Mutating a nanobody against a Streptomyces oxidase family protein

The target is a pyridoxamine 5'-phosphate oxidase family protein from an unclassified Streptomyces: MGERVNVEGLLLTTRCLRLLATARVGRIVHTHHALPAALPVPFCLDADFTVVVRTSAESRLAGAIDRAVVAFQADEVDPAERSGWSVVVTGRATAVTDPAEHRRLSRTGPCSWRASCHDIFFRIEPELITGSELGARRVLHDARRMS

The starting binder is a 126-residue nanobody: QVQLQESGGGLVMTGGSLRLSCAVSGRTSSIAFIAWFRQAPGKEREFVSGMRWRSGRTYSADSVKDRFTISRDKTKNTVYLQMNSLKPEDTAVYYCAASRLSILQFYELPEAYDYWGQGTQVTVSS

Predicted structure:
């Protein structure tokens, strides 16, 4: 993901976004009193591939991350198959203040378990995406297919 | 689906100015980035200037950043390229392109763009 600007790098970034789209919970990593802090949050990718996270209005996260650059991470690990992935999105988080957008996200966005108007949504516009895959079993090449 | 239609091209004298327009229609809520590319005869398409759809942050190629400005009219869903101090080497077909992806550092790659207009010719004469 830190490769030069080329088609291979674009394809890897696109794969990271596809992997993110399969998950519903991730972590925001931010600075709290000069120390790193991580908080699990429900999320989704919006239609423009921005990361939308949901938190309660009473969460201290809201005051800590608004207009700040944060890292957002999601993963999925299958210990039985020794496989998985991890993706990190770095970008500026901004609160969703448009009431029409808030209503839309309340209906179709991340984890609407408690349809509450007290929830706050933050949007993270990706500035850097990095990712890794563990134990890529799909790469097993079978030369015997030639027989 | 997103449709892009360029207009405003034409013939202009060296040192002149021209403003290109790109009318954007369809599912504009899925657009993350929009840009102008150009292609001179016998050359590859090259990035000119682009804009993040949501934030409005702009990017321009070094060769044009002091002379060309990208802007947007949200009420008309129209993107503009203001071209000043035009030179003969600016002669090209100019294309509007849009991507659904937040393209990051890949905004100069034509492969990153999902939708393309038909192009408008700009000719700069001496």
């Amino acid at each position: 993901m830190g490769e030069r600007v080329n088609v291979e790098g674009l394809l890897l970034t696109t794969r990271c976004l596809r992997l993110l789209a399969t998950a519903r919970v991730g972590r925001i990593v931010h600075t709290h009193h000069a120390l790193p802090a991580a908080l699990p949050v429900p999320f989704c990718l919006d239609a423009d591939f921005t990361v939308v996270v949901r938190t309660s209005a009473e969460s201290r996260l809201a005051g800590a991350i608004d207009r700040a650059v944060v890292a957002f991470q999601a993963d999925e690990v299958d210990p039985a198959e020794r496989s998985g992935w991890s993706v990190v999105v770095t970008g500026r988080a901004t609160a969703v203040t448009d009431p029409a957008e808030h209503r839309r996200l309340s209906r179709t966005g991340p984890c609407s378990w408690r349809a509450s108007c007290h929830d706050i949504f933050f949007r993270i516009e990706p500035e850097l995406i990095t990712g890794s895959e563990l134990g890529a079993r799909r790469v097993l090449h079978d030369a015997r297919r030639m027989s | 689906q997103v449709q892009l239609q360029e207009s405003g091209g034409g013939l202009v004298m060296t040192g002149g100015s021209l403003r290109l327009s790109c009318a954007v229609s369809g599912r504009t809520s899925s657009i993350a980035f929009i840009a102008w590319f150009r292609q001179a005869p016998g050359k590859e398409r090259e990035f000119v200037s682009g804009m993040r759809w949501r934030s409005g942050r702009t990017y321009s190629a070094d060769s044009v950043k002091d002379r060309f400005t990208i802007s947007r009219d949200k009420t008309k869903n129209t993107v503009y390229l203001q071209m000043n101090s035009l030179k003969p080497e600016d002669t090209a077909v100019y294309y509007c392109a849009a991507s659904r992806l937040s393209i990051l550092q890949f905004y100069e790659l034509p492969e990153a763009y999902d939708y393309w207009g038909q192009g408008t010719q700009v000719t700069v004469s001496s």

Residues are numbered sequentially along each chain, not by an antibody scheme. All structures and binding effects described here are computed rather than measured.

The binder's CDR3 loop lies against a helical stretch of the target (N6, V7, G9, L10, T13) and a patch of strand and loop (F49, P126, E127, I129). CDR2 presents arginines to the target's acidic D48 and E125, and CDR1 also touches D48. Each candidate is made from, and compared with, the working design, meaning the best so far.

Candidate 1. A32L and F106Y enlarge two binder residues: A32, which rests on target D48, and F106, which covers target V5, G9, L10 and T13. The pair makes for a far worse predicted binder. No reliable bound structure emerges, and the two effects cannot be separated.

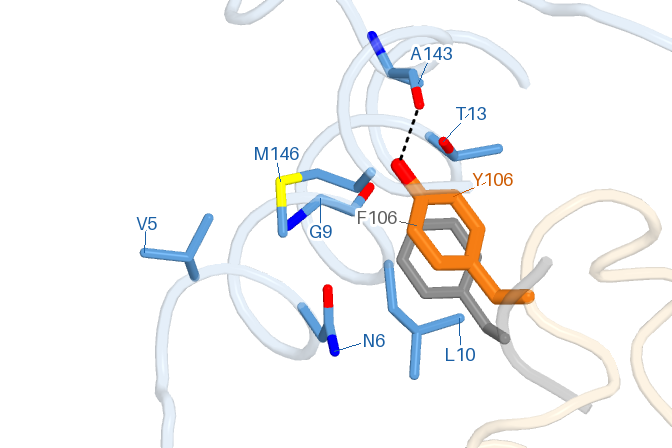
F106Y near target G9, L10 and T13, with the old side chain gray, the new one orange and target residues blue. In every panel, a dashed line is a polar contact in that particular model; the text counts only contacts that most of the models share.

Candidate 2. R100Y and L109Y put two tyrosines into CDR3, where R100 only grazes target A47, D48 and F49, and L109 lies against V5, N6 and L10. With both in place, the binder is predicted to hold the target far more loosely. Its placement is uncertain; a rigid ring may fit poorly at either position.

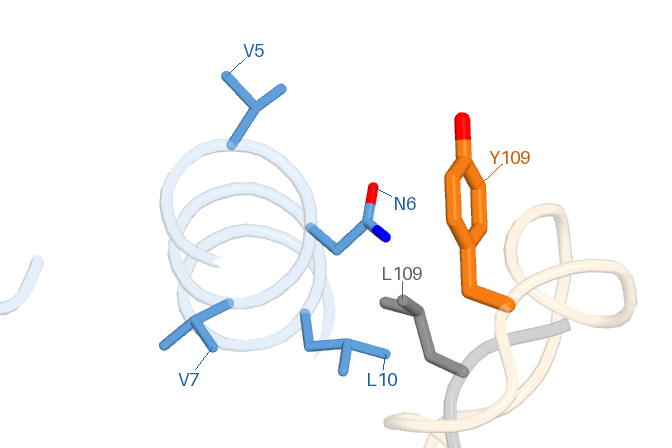
L109Y beside target V5, N6, V7 and L10.

Candidate 3. A32Y puts a ring where alanine meets target D48, while L104I shifts the branch point of a side chain touching target P126, E127 and I129. The predicted consequence is greatly weakened binding, with no dependable structure. Both candidates that enlarge A32 fare badly, hinting at limited room, but neither isolates that change.

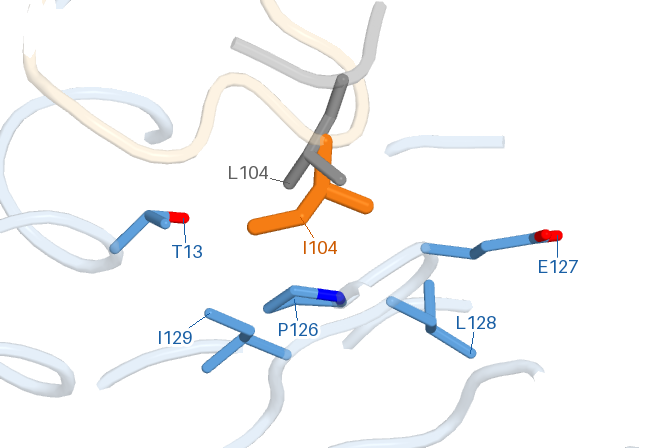
L104I beside target P126, E127 and I129.

Candidate 4. F106N replaces the ring over target V5, G9, L10 and T13 with a small polar amide. By the model's reckoning, this is a far weaker binder than the working design. The complex cannot be modelled with confidence, but asparagine probably offers too little surface to cover the helix.

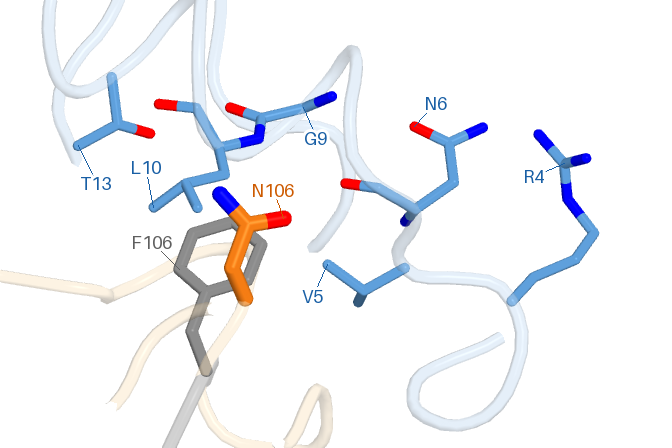
F106N with target V5, G9, L10 and T13.

Candidate 5. S30K introduces a positive charge in CDR1, where serine skims target A47 and D48. Following this mutation, the complex is predicted to show impaired binding. Lysine near aspartate might seem attractive, but no trustworthy structure is available to explain the loss.

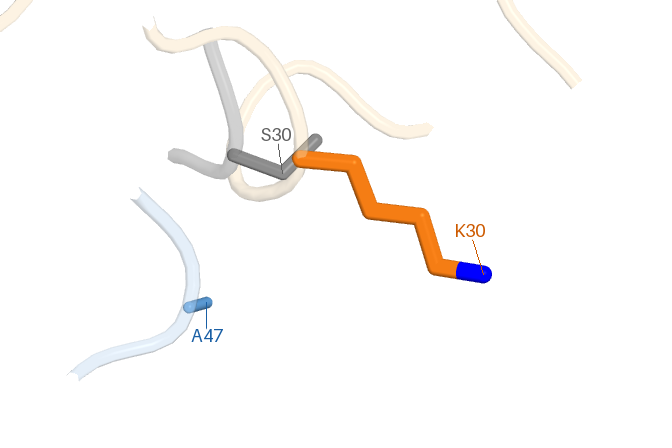
S30K near target A47.

Candidate 6. Q105E makes a residue touching target V5 acidic, and F106L substitutes an aliphatic side chain for the ring on V5, G9, L10 and T13. Against the target, these are expected to make for a much worse binder. The binding geometry is unresolved, and the charge, the missing ring or both could be responsible.

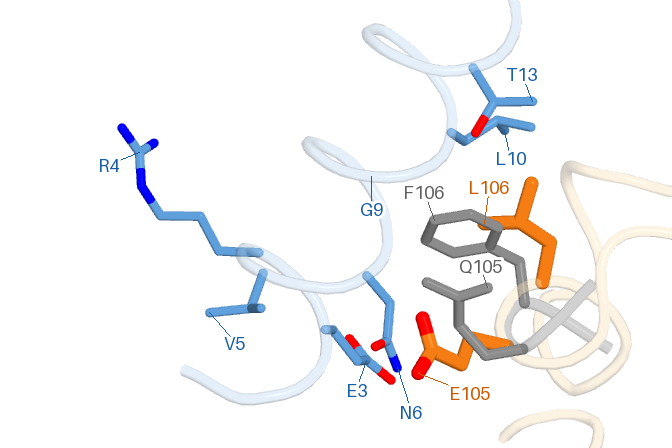
Q105E and F106L near target V5, G9, L10 and T13.

Candidate 7. S102K replaces a CDR3 serine that sits against target P126 and hydrogen-bonds to its backbone. Once lysine is in place, predicted binding is far looser, and the binder has no well-defined position. A long, charged side chain probably cannot reproduce serine's close approach to the backbone.

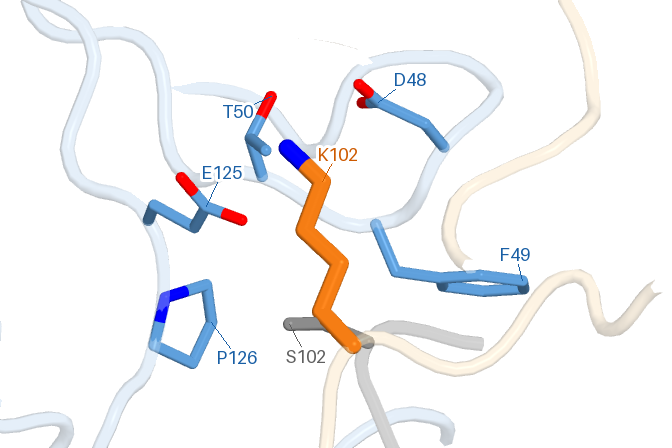
S102K laid onto the earlier design's pose, near target F49, E125 and P126.

Candidate 8. S29R places arginine in CDR1, where serine only brushes target A47 and D48. The computed consequence is strengthened binding. R29 forms a salt bridge with target E101 and lies against target R104 despite their like charges, while binder S30 settles onto A47. Arginine's reach appears to extend the interface to another helix. S29R enters the working design.

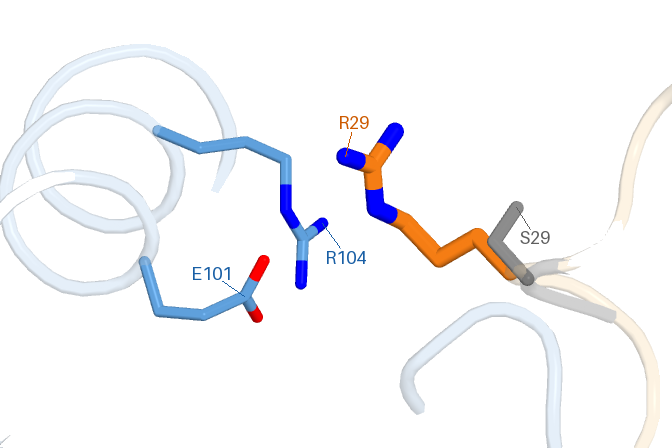
S29R with target E101 and R104.

Candidate 9. F106A trims the side chain covering target V5, G9, L10 and T13 to a methyl group. The model rates this a far weaker binder than the working design. A106 reaches only V5, and binder L109 loses its contact with L10, suggesting that the ring both covers the helix and supports neighboring packing.

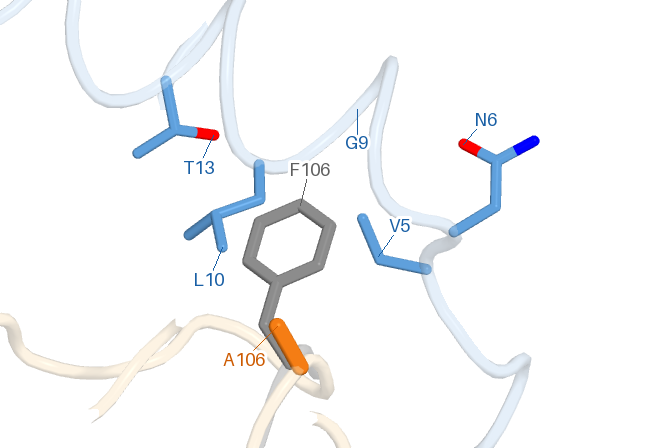
F106A with target V5, G9, L10 and T13.

Candidate 10. L101G removes the CDR3 side chain that rests on target F49. Following the mutation, predicted binding is severely impaired, and no convincing complex is found. Glycine probably gives up a hydrophobic contact and may also make the loop too flexible.

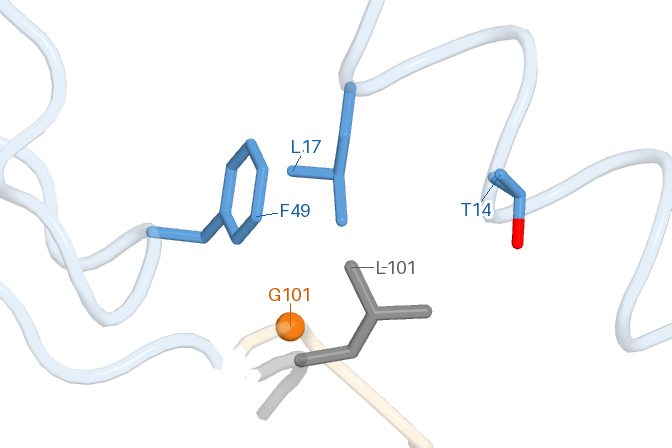
L101G laid onto the earlier design's pose, near target T14, L17 and F49.

Candidate 11. L109S puts a small polar residue in place of the leucine that now touches target N6, V7 and L10. This makes for a far worse binder in the prediction. Without a reliable structure, the simplest inference is that V7 and L10 lose a nonpolar partner.

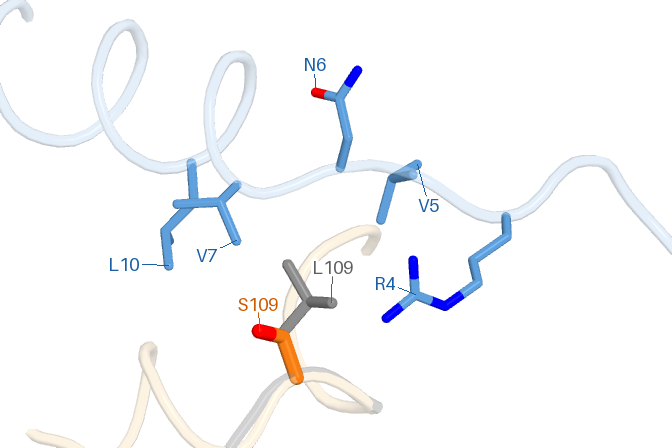
L109S laid onto the earlier design's pose, beside target N6, V7 and L10.

Candidate 12. R54E reverses the charge of a CDR2 arginine that salt-bridges to target D48 and lies against the similarly charged target R123. With glutamate there, the binder is expected to bind much more loosely. Its placement is doubtful, but trading attraction to D48 for repulsion probably outweighs any benefit near R123.

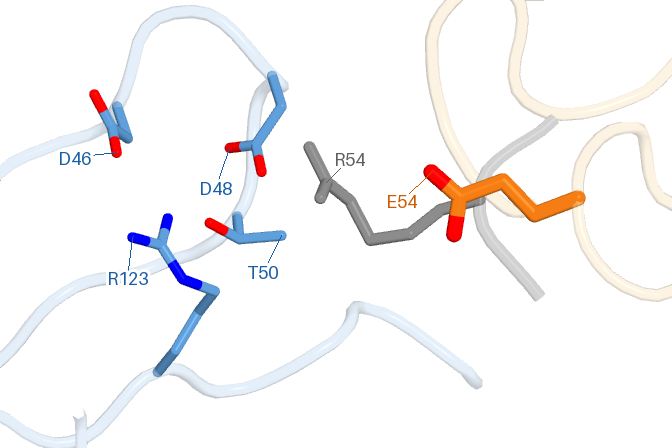
R54E among target D46, D48, T50 and R123.

Candidate 13. L109A shortens the leucine on target N6, V7 and L10 while keeping it nonpolar. The modelled consequence is sharply weakened binding, with no settled geometry. Since serine and alanine both fare badly, lost bulk is a likelier explanation than polarity alone.

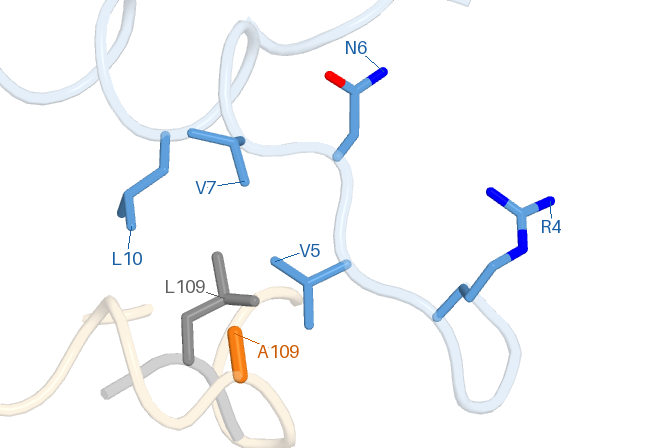
L109A beside target N6, V7 and L10.

Candidate 14. L104R puts a charge where the binder's leucine meets target P126, E127 and I129. By the model's reckoning, the variant binds more strongly than the working design. Yet the new arginine makes no lasting target contact. Binder I103 now rests on I129, S30 leaves A47, S102 loses its packing and hydrogen bond with P126, and binder E44 comes near the like-charged target E3. These shifts do not readily explain the gain. L104R is carried forward with S29R.

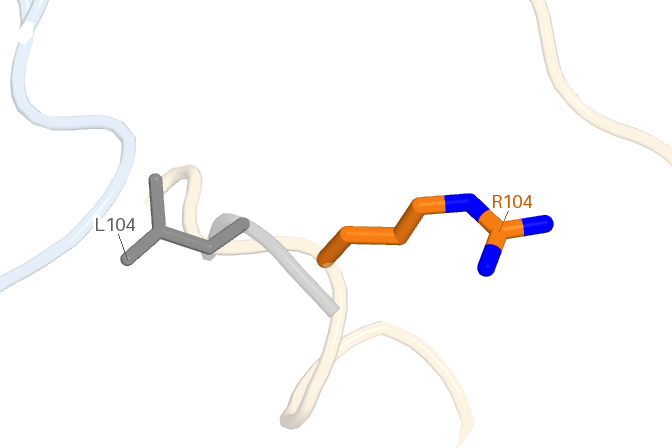
L104R with the old binder laid onto the new pose and no target residue close enough to be drawn.

Candidate 15. I103M gives a longer, unbranched side chain to the residue on target I129, and F106Y adds a hydroxyl to the ring on target G9, L10 and T13. Following both, the complex shows improved predicted binding. M103 spreads across P126, E127 and I129, the surface once covered by binder L104. Y106 keeps the ring's packing and adds hydrogen bonds to T13 and the backbone of G9 and L10. Either mutation could supply the gain, and both join the working design. The result also points toward A32L as the trouble in candidate 1, although the surrounding sequence differs.

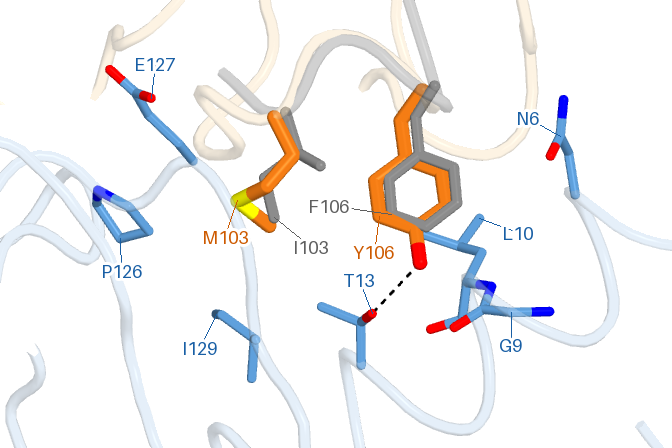
I103M and F106Y with target G9, L10, T13, P126, E127 and I129.

Candidate 16. R54H replaces the arginine that pairs with target D48 and touches R123 with a shorter, mostly neutral residue. Against the target, this makes for a worse predicted binder. H54 still touches R123, but a hydrogen bond to D48 replaces the salt bridge. Together with the larger loss from R54E, this suggests that positive charge matters here.

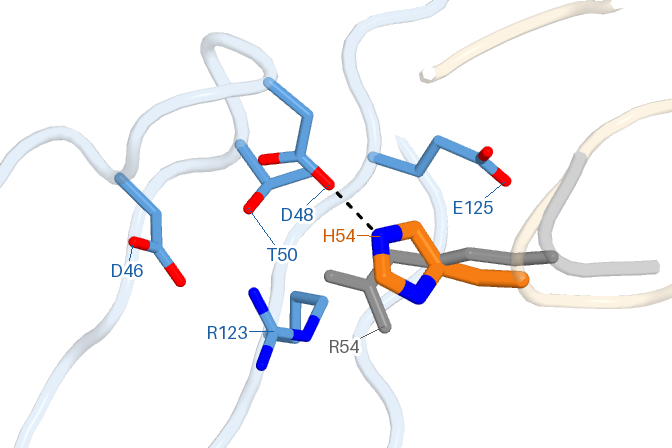
R54H near target D48, R123 and E125.

Candidate 17. R52S shortens the CDR2 residue that salt-bridges to target E125, and S102E replaces the serine that now touches E125 and again hydrogen-bonds to the P126 backbone. With both changes, the binder is predicted to bind far more loosely. No clear bound arrangement emerges. Removing a positive charge and adding a negative one near E125 could each contribute.

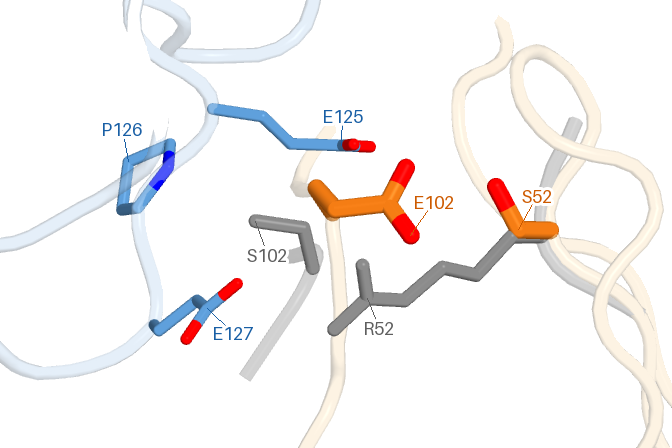
R52S and S102E laid onto the earlier design's pose, near target E125, P126 and E127.

The best design overall is candidate 15, which carries S29R, I103M, L104R and F106Y. Its interface is modelled with confidence, and its predicted binding is far better than that of the starting nanobody.

Its sequence is: QVQLQESGGGLVMTGGSLRLSCAVSGRTRSIAFIAWFRQAPGKEREFVSGMRWRSGRTYSADSVKDRFTISRDKTKNTVYLQMNSLKPEDTAVYYCAASRLSMRQYYELPEAYDYWGQGTQVTVSS

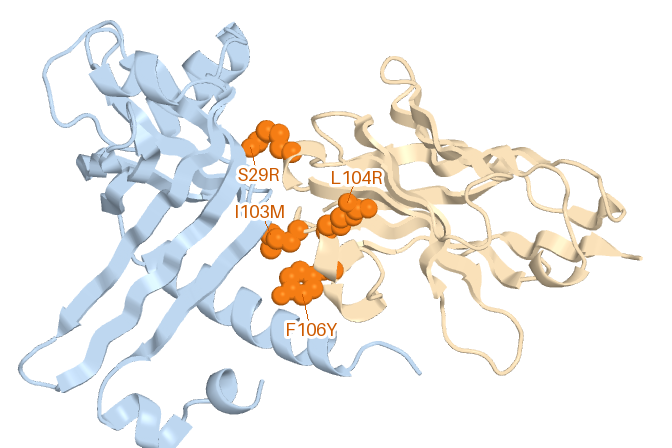
The whole final complex, with the target pale blue, the binder pale orange and side chains that differ from the start as orange spheres.

Against this target, the predictions favor a CDR3 that covers the helix from N6 to T13. That calls for an aromatic ring at binder position 106, where tyrosine can also hydrogen-bond, and a substantial nonpolar side chain such as leucine at 109. On the neighboring patch, they favor leucine at 101 against target F49, a small hydrogen-bonding serine at 102 by P126, and a hydrophobic residue at 103, methionine in the best design, against I129.

The target's acidic D48 and E125 are best met by arginines at binder positions 54 and 52, though 52 is never varied alone. Arginine is also favored at binder positions 29 and 104, for less certain reasons: in the final model, the former still touches target R104 but lacks its salt bridge to E101, and the latter has no steady contact. The predictions argue against shrinking binder residues 101, 106 or 109, removing the positive charge at 54, placing lysine at 30 or 102 and, more tentatively, enlarging A32.